# Substitutions in a minibinder against thioredoxin

The starting design was a 70-residue minibinder with three helices, and it had no confidently predicted position on its target, a thioredoxin from Clostridiaceae. All structures and outcomes here came from computation, with nothing measured at the bench.

Target sequence: MLEVNGLNFDKEVLGEGKLVVADFWASWCNPCKMLMSILSEVSEEMGEKVKFVKINVEDNPQLAQKFNVKNLPTLMVFNEGELKDMMVGFKPKPQVKSFVQKNL

Starting design: DEEEEEEREVFYAFIALGSMLSRGNLSREAFEILDRLFREHGERFRRSDNGDLYAWVARVLRRYRELLEQ

Modelled complex:
């Protein structure tokens, strides 16, 4: 899963033509690590329809603040440069898969 | 709303100051600000969805105090 920061966010998230799912996480956040495992599985199942990226809030506090991230983990869906949807907190795989699919 | 706004501000401060100190930026001012915010607001995070943040800030503060004793 591509790591995104303040240097490549515009290119990799806003400049991407297909749907982007961004996972905001931190190294001290255990539910974040569980969600990343789920996202890896969902990514394999959805193929090239969706681009999945991760954003470390420890390294990128300004991005987290810009998008008003209040809790971790947080998934945000971007389409053609616009924030379309978000999911706050850990959810099991069926809910994560449904969340991504409803935004396609 | 005023409690939600305050929690959001503390959330970002915990992350920013905690990250600074954990990476070896040994600032007494940053430590004192973080320590005060943790004493005043930390318990709200202990039993919430942000309990991992609480535990991490506690560890950062403890490590800084240990370094001062050397």
């Amino acid at each position: 899963m591509l790591e995104v920061n303040g240097l490549n966010f515009d290119k990799e998230v806003l400049g991407e033509g297909k749907l982007v799912v961004a996972d905001f996480w931190a190294s001290w956040c255990n539910p974040c690590k569980m969600l990343m495992s789920i996202l890896s599985e969902v990514s394999e199942e959805m193929g090239e329809k969706v681009k999945f990226v991760k954003i470390n809030v420890e390294d990128n506090p300004q991005l987290a603040q810009k998008f008003n991230v209040k809790n971790l983990p947080t998934l945000m869906v971007f389409n053609e440069g616009e924030l379309k949807d978000m999911m706050v907190g850990f959810k099991p795989k069926p809910q994560v898969k449904s969340f991504v699919q409803k935004n396609l | 709303d005023e409690e939600e706004e305050e929690e959001r501000e503390v959330f970002y401060a915990f992350i920013a100051l905690g990250s600074m100190l954990s990476r070896g930026n040994l600032s007494r001012e940053a430590f004192e600000i973080l320590d005060r915010l943790f004493r005043e607001h930390g318990e709200r995070f202990r039993r919430s969805d942000n309990g991992d943040l609480y535990a991490w800030v506690a560890r950062v503060l403890r490590r800084y105090r240990e370094l001062l004793e050397q």

Each candidate was made from the template, meaning the best design so far, and compared with it. Substitutions always refer to the binder.

## E4A/R8K/I15A

The first candidate trimmed Glu4 and Ile15 to alanine and exchanged Arg8 for lysine, all in helix 1 and all without reliable target contacts. It was predicted to bind worse and was dropped. Its placement was also uncertain, so no particular interaction could be blamed.

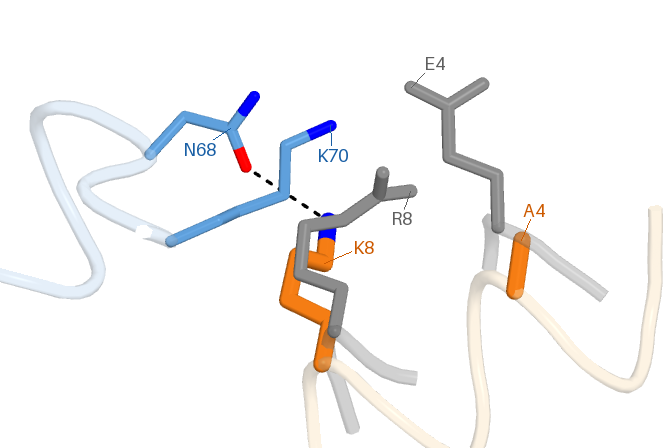
R8K and E4A near target Asn68 and Lys70, with old side chains in gray, new ones in orange and target residues in blue. Dashes in these pictures mark polar contacts in a single prediction; the text follows the consensus of the predictions, so the two can differ.

## F11L/R23K/W56T

Phe11 in helix 1 and Trp56 in helix 3 gave up their aromatic rings, while Arg23 became lysine. None had a known partner. The candidate came out behind in the prediction. Losing broad nonpolar surfaces may have mattered, but there was no dependable pose to support that idea.

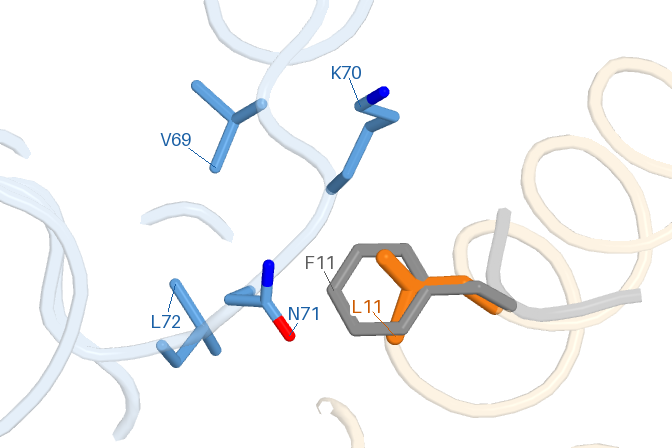
F11L beside target Val69, Lys70, Asn71 and Leu72.

## I15Q/R23Q/L53M

On the same unplaced template, neutral, polar glutamine replaced Ile15 and Arg23, and flexible methionine replaced Leu53 in helix 3. Together they were expected to reduce affinity. The binder still lacked a clear position, leaving the cause open.

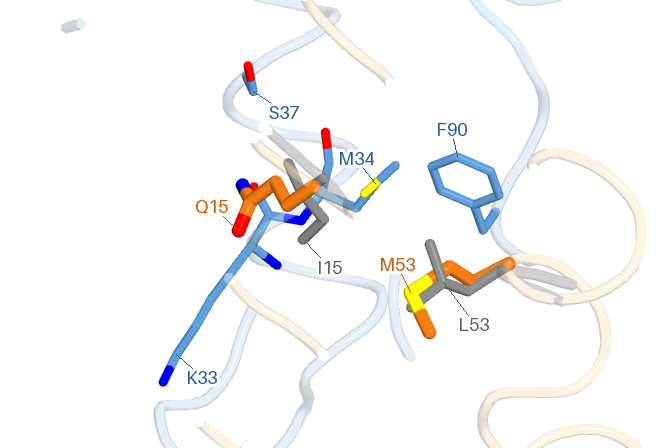
I15Q and L53M near target Lys33, Met34, Ser37 and Phe90, with the old binder laid onto the new pose.

## R8D/D52N/L53V

This candidate reversed the charge of Arg8, neutralized Asp52 in helix 3 and shortened Leu53, again with no contacts to go by. Predicted binding stayed about the same, and the template was kept. With neither design reliably placed, the tie said little about these positions.

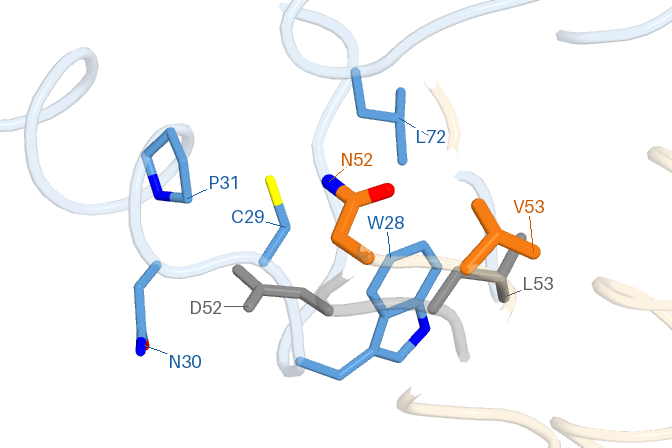
D52N and L53V near target Trp28, Cys29, Asn30 and Pro31.

## D49A

Asp49, a binder loop residue with no assignable partner, lost its carboxylate. The prediction hardly moved and the pose remained unresolved, so the alanine was not adopted.

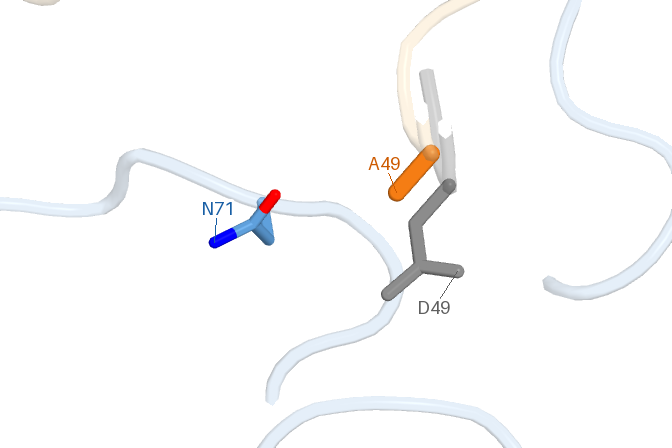
D49A beside target Asn71.

## S19T

Ser19 in helix 1, likewise without defined contacts, gained a methyl group by becoming threonine. The substitution was predicted to stabilize the complex, and this candidate became the template.

The binder now had a definite pose, in which Thr19 only grazed target Glu58. So light a contact does not explain the gain, although the branched side chain may have influenced how helix 1 lay against the target.

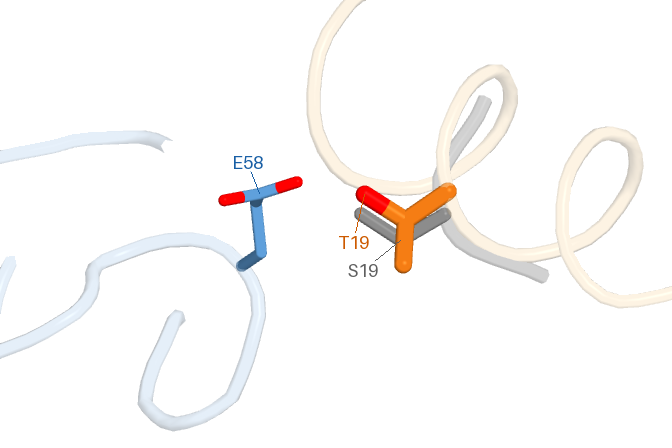
S19T beside target Glu58.

## F11L

In the new template, Phe11 rested against Lys70 and Asn71 in a target loop. With leucine there, the candidate was predicted to bind worse. Leu11 kept the Lys70 contact but lost Asn71, and neighboring binder Tyr12 stopped packing against target Val69. Leucine is also hydrophobic, so the missing property was probably the ring's reach or flat face.

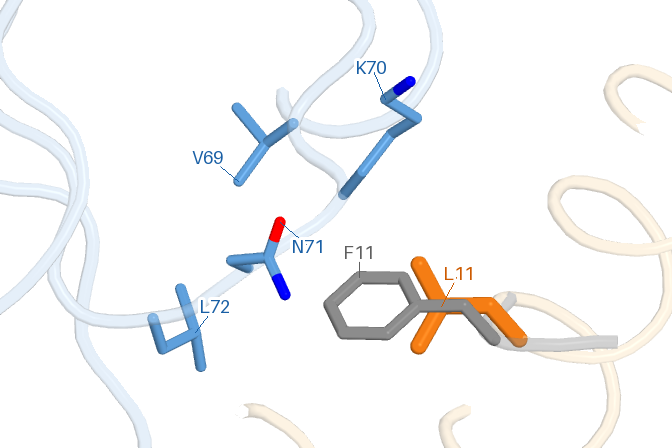
F11L with target Val69, Lys70, Asn71 and Leu72.

## F11W

The same Phe11, lying on target Lys70 and Asn71, was next enlarged to tryptophan. Expected affinity was essentially unchanged, and phenylalanine stayed.

Trp11 spread across the target loop from Val69 to Leu72 and hydrogen-bonded to the Lys70 backbone. Read alongside the leucine result, this suggests that an aromatic ring suited the position, while additional contact brought no net benefit.

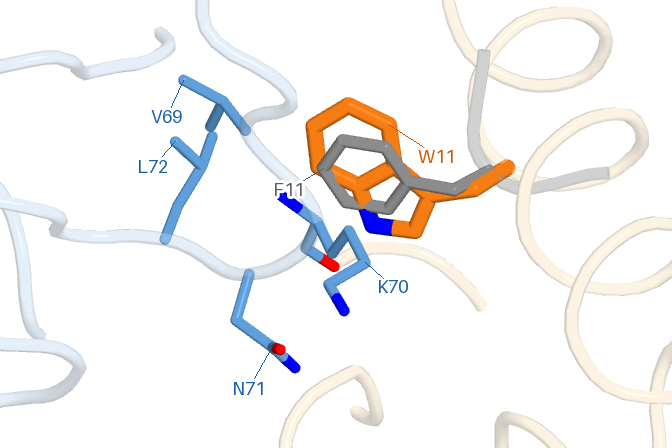
F11W with the target stretch from Val69 to Leu72.

## D52Q

Binder Asp52 lay against target Trp28 and hydrogen-bonded to the backbone of target Asn30. Changing it to the longer, uncharged glutamine left the prediction about level. Gln52 lost the hydrogen bond but packed against target Pro31 as well as Trp28, perhaps an even trade. The template retained aspartate.

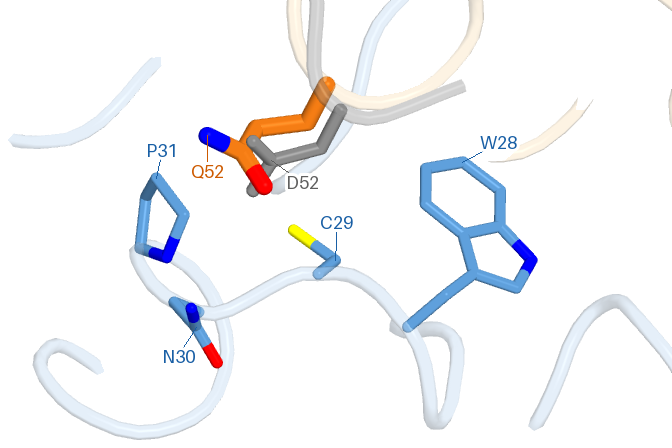
D52Q near target Trp28, Cys29, Asn30 and Pro31.

## F11I/Y12F/L53V

Phe11, on target Lys70 and Asn71, became isoleucine, and Leu53, on target Trp28, became valine. Tyr12 became phenylalanine; it had packed against target Ala64, Gln65 and Val69 and hydrogen-bonded to the backbones of Ala64 and Val69.

The candidate came out far behind in the prediction and could no longer be placed reliably. Phenylalanine lacks the hydroxyl that lets a tyrosine side chain bond to backbone, which offers a plausible cause, though the smaller residues at 11 and 53 could also have contributed.

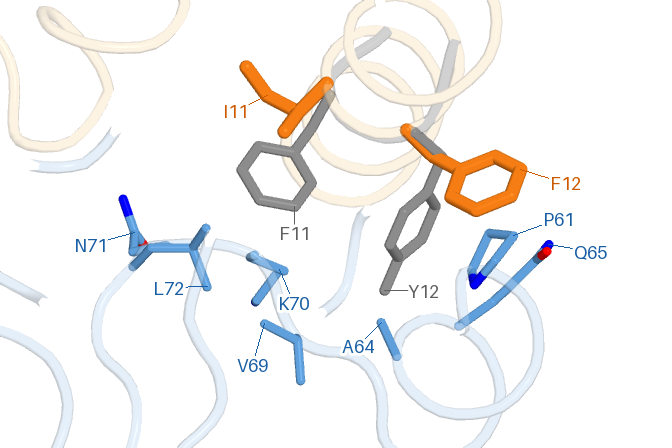
Y12F and F11I near target Ala64, Gln65, Val69 and Lys70, with the variant laid onto the earlier design's pose.

## R8E/I15Q/T19F

Along helix 1, Arg8 leaned on target Lys70, Ile15 on target Trp28 and Val57, and Thr19 lightly on target Glu58. Replacing them with glutamate, glutamine and phenylalanine was expected to reduce affinity sharply. No trustworthy pose remained. A polar amide may have suited the nonpolar Trp28 and Val57 patch poorly, but its effect could not be separated from the charge reversal or the added bulk.

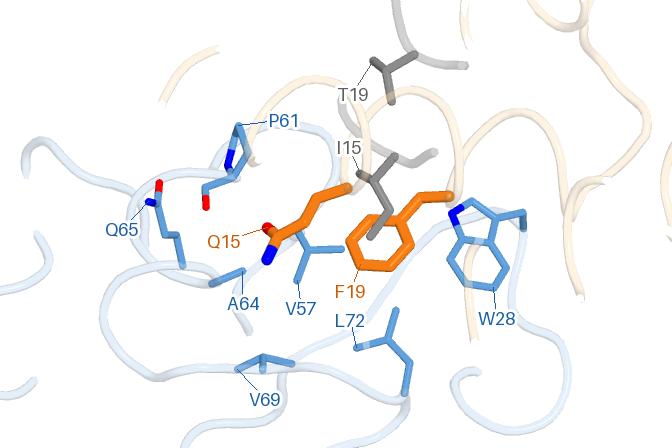
I15Q and T19F with target residues including Trp28, Val57 and Pro61.

## F11E/Y12L/D49M

Glutamate replaced Phe11 against target Lys70 and Asn71, and leucine replaced Tyr12 with its bonds to the target backbone. Methionine replaced Asp49, which brushed target Asn71 and Leu72. The combination was predicted to destabilize the complex greatly, and the binder's position became uncertain. Removing adjacent aromatic rings probably deprived helix 1 of both packing and hydrogen bonding.

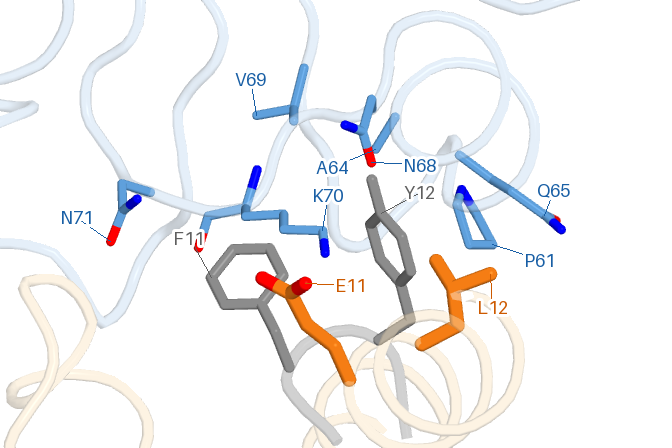
Y12L and F11E near target Ala64, Gln65, Val69, Lys70 and Asn71.

## Y12E/I15Y/D52N

Tyr12, bonded to the backbone of target Ala64 and Val69, became glutamate. Ile15, against target Trp28 and Val57, became tyrosine, and Asp52, at target Trp28 and Asn30, became asparagine.

This candidate was predicted to bind far worse and had no settled pose. A charged glutamate can neither donate a hydrogen bond nor supply a ring, and tyrosine may have crowded position 15, but neither explanation was tested alone.

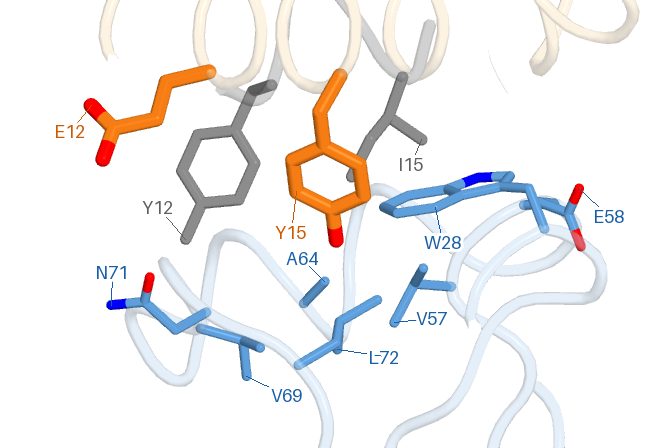
I15Y and Y12E near target Trp28, Val57, Ala64 and Val69.

## R8V/M20P/D49A

Arg8, against target Lys70, became valine. Met20 in helix 1, with no lasting target contact, became proline, and Asp49, skimming target Asn71 and Leu72, became alanine. The candidate came out far ahead in the prediction, and all three substitutions entered the template.

Val8 and Ala49 kept their predecessors' contacts, and Pro20 gained none. The differences lay elsewhere: binder Tyr12 added packing against target Pro61 and a hydrogen bond to the Gln65 backbone, while binder Asn50 bonded to target Asn71. Binder Phe11 lost its contact with Asn71.

Valine may have relieved repulsion between arginine and lysine, and proline, which tends to bend or break helices, may have adjusted the fit. No single substitution can take the credit. D49A alone had made little difference, but in an earlier template.

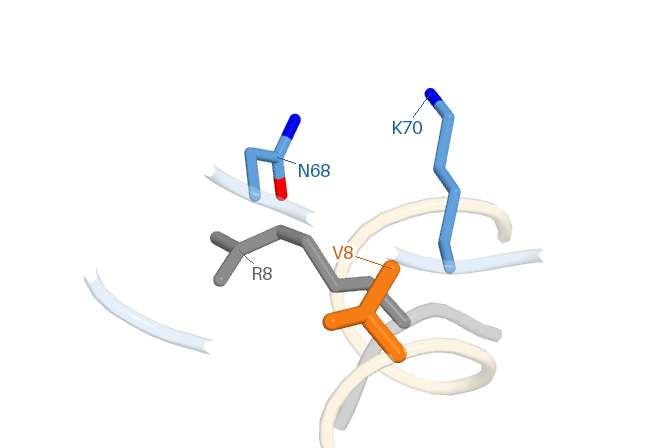
R8V near target Asn68 and Lys70.

## D1S/E29A/R47D

Asp1 at the binder's start, Glu29 in helix 2 and Arg47 in a loop all lacked persistent target contacts. Neutralizing the first two and reversing the charge of the third was expected to enhance affinity, and the set was carried forward.

The new residues did not engage the target either, and a salt bridge between binder Glu4 and target Lys70 disappeared. The contacts do not account for this gain.

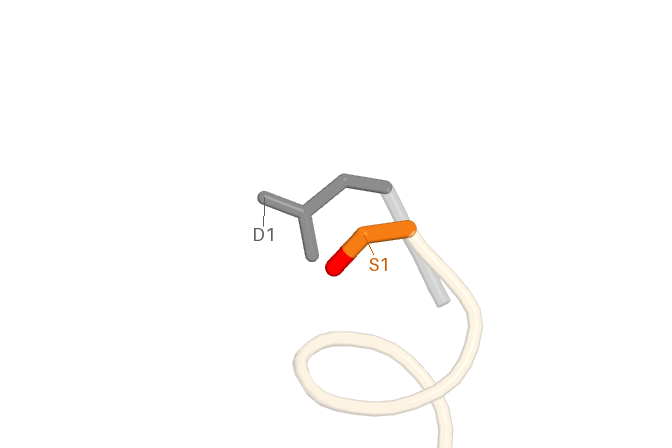
D1S, with no target residue close enough to be drawn.

## R62E

Arg62 in helix 3, which had no regular partner on the target, became glutamate. The charge reversal made little difference to predicted binding and was not kept. Glu62 also stayed out of the interface, which probably explains the indifference.

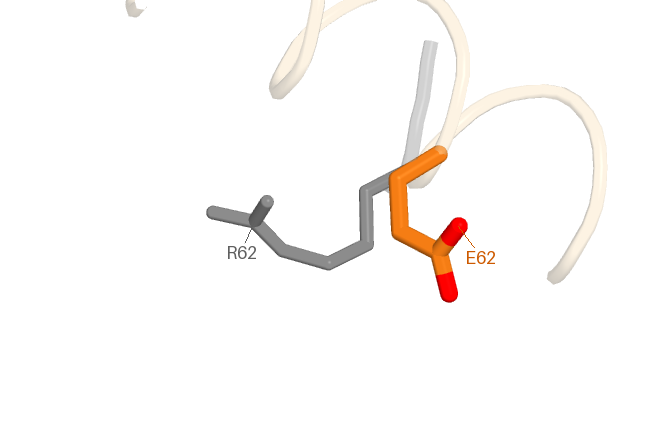
R62E, with no target residue near enough to show.

## F11L/H41Y/L53A

Phe11, on target Lys70, became leucine, and Leu53, on target Trp28, became alanine. His41, outside the interface in helix 2, became tyrosine. The set was predicted to destabilize the complex.

Leu11 scarcely reached Lys70, although Ala53 still met Trp28. Binder Tyr12 lost its hydrogen bonds to the backbones of target Ala64 and Gln65, suggesting that smaller packing residues let the binder shift.

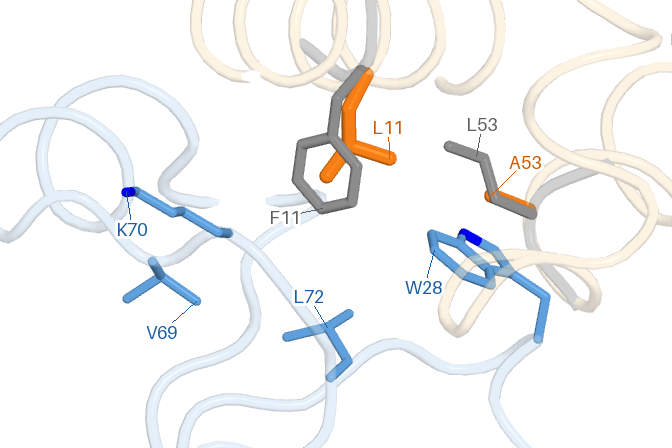
F11L and L53A with target Trp28, Val69, Lys70 and Leu72.

## L53A

Here Leu53, against target Trp28, was the only residue changed. Alanine was expected to reduce affinity even on its own.

Ala53 still touched Trp28, but binder Phe11 traded target Lys70 for Trp28 and Leu72, and binder Tyr12 lost its bond to the target Gln65 backbone. Leucine may therefore have acted as a spacer that kept helix 1 aligned with its partners.

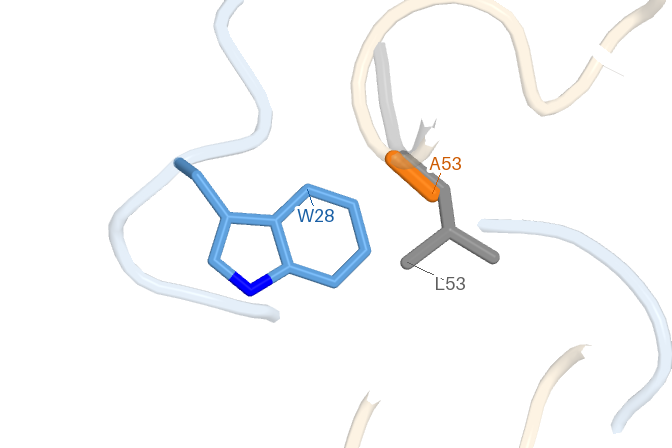
L53A beside target Trp28.

## L53M

Leu53, on target Trp28, was exchanged for methionine, similar in size but unbranched. The candidate was predicted to bind worse, so leucine stayed. Met53 preserved the Trp28 contact, yet binder Tyr12 again lost its bond to target Gln65. Taken with the alanine result, this suggests that leucine's shape mattered as well as its hydrophobicity.

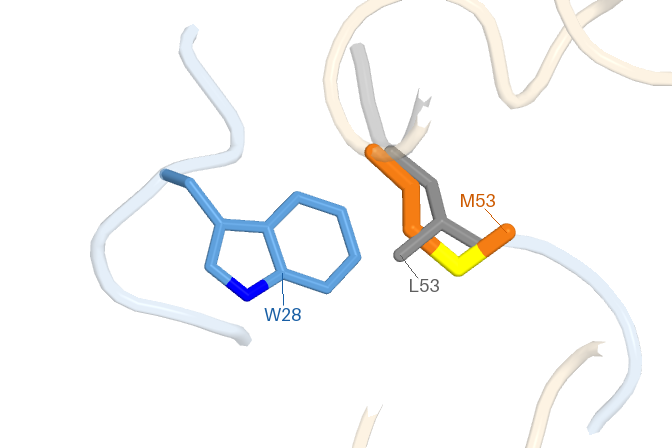
L53M beside target Trp28.

## The final design: D1S/R8V/S19T/M20P/E29A/R47D/D49A

The best design was the template produced by D1S/E29A/R47D. It was predicted to bind far better than the start, with a confidently modelled interface.

Final sequence: SEEEEEEVEVFYAFIALGTPLSRGNLSRAAFEILDRLFREHGERFRDSANGDLYAWVARVLRRYRELLEQ

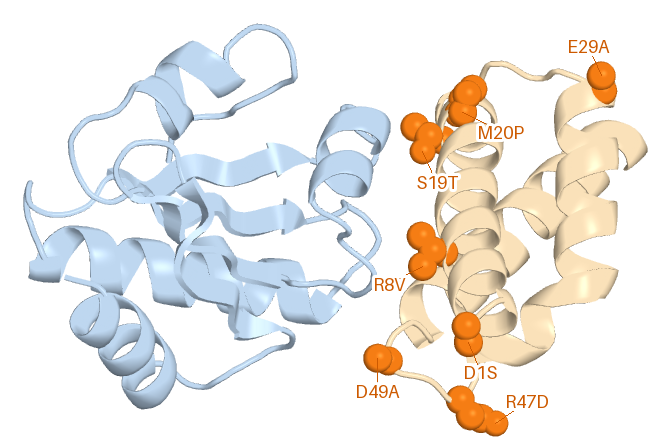
The whole final complex, with the target pale blue, the binder pale orange and side chains that differ from the start as orange spheres.

## What this target wants from a binder

The predictions favor nonpolar packing around target Trp28, supplied by binder Ile15, Leu53 and Trp56, with Ile15 also reaching target Val57. The evidence is clearest at position 53, where leucine outperformed both alanine and methionine. Nearby, binder Asp52 packed against target Trp28 and Cys29 and bonded to the Asn30 backbone, although glutamine was tolerated.

In helix 1, they favor an aromatic ring at position 11 against target Lys70, with valine at 8 alongside. Tyrosine appears to suit position 12, where it packed against target Pro61, Ala64 and Gln65 and bonded to the backbones of Ala64, Gln65 and Val69. A salt bridge from binder Arg23 to target Asp59 and a hydrogen bond from binder Asn50 to the target Lys70 backbone completed the interface, though neither was tested alone.

The predictions argue against leucine at 11 and against shrinking Leu53 to alanine. They also discourage replacing Tyr12 or Ile15, with less certainty because those residues changed only in combinations. Finally, they favor keeping Thr19 and both adopted sets of substitutions, even though most of those residues had little or no contact with the target.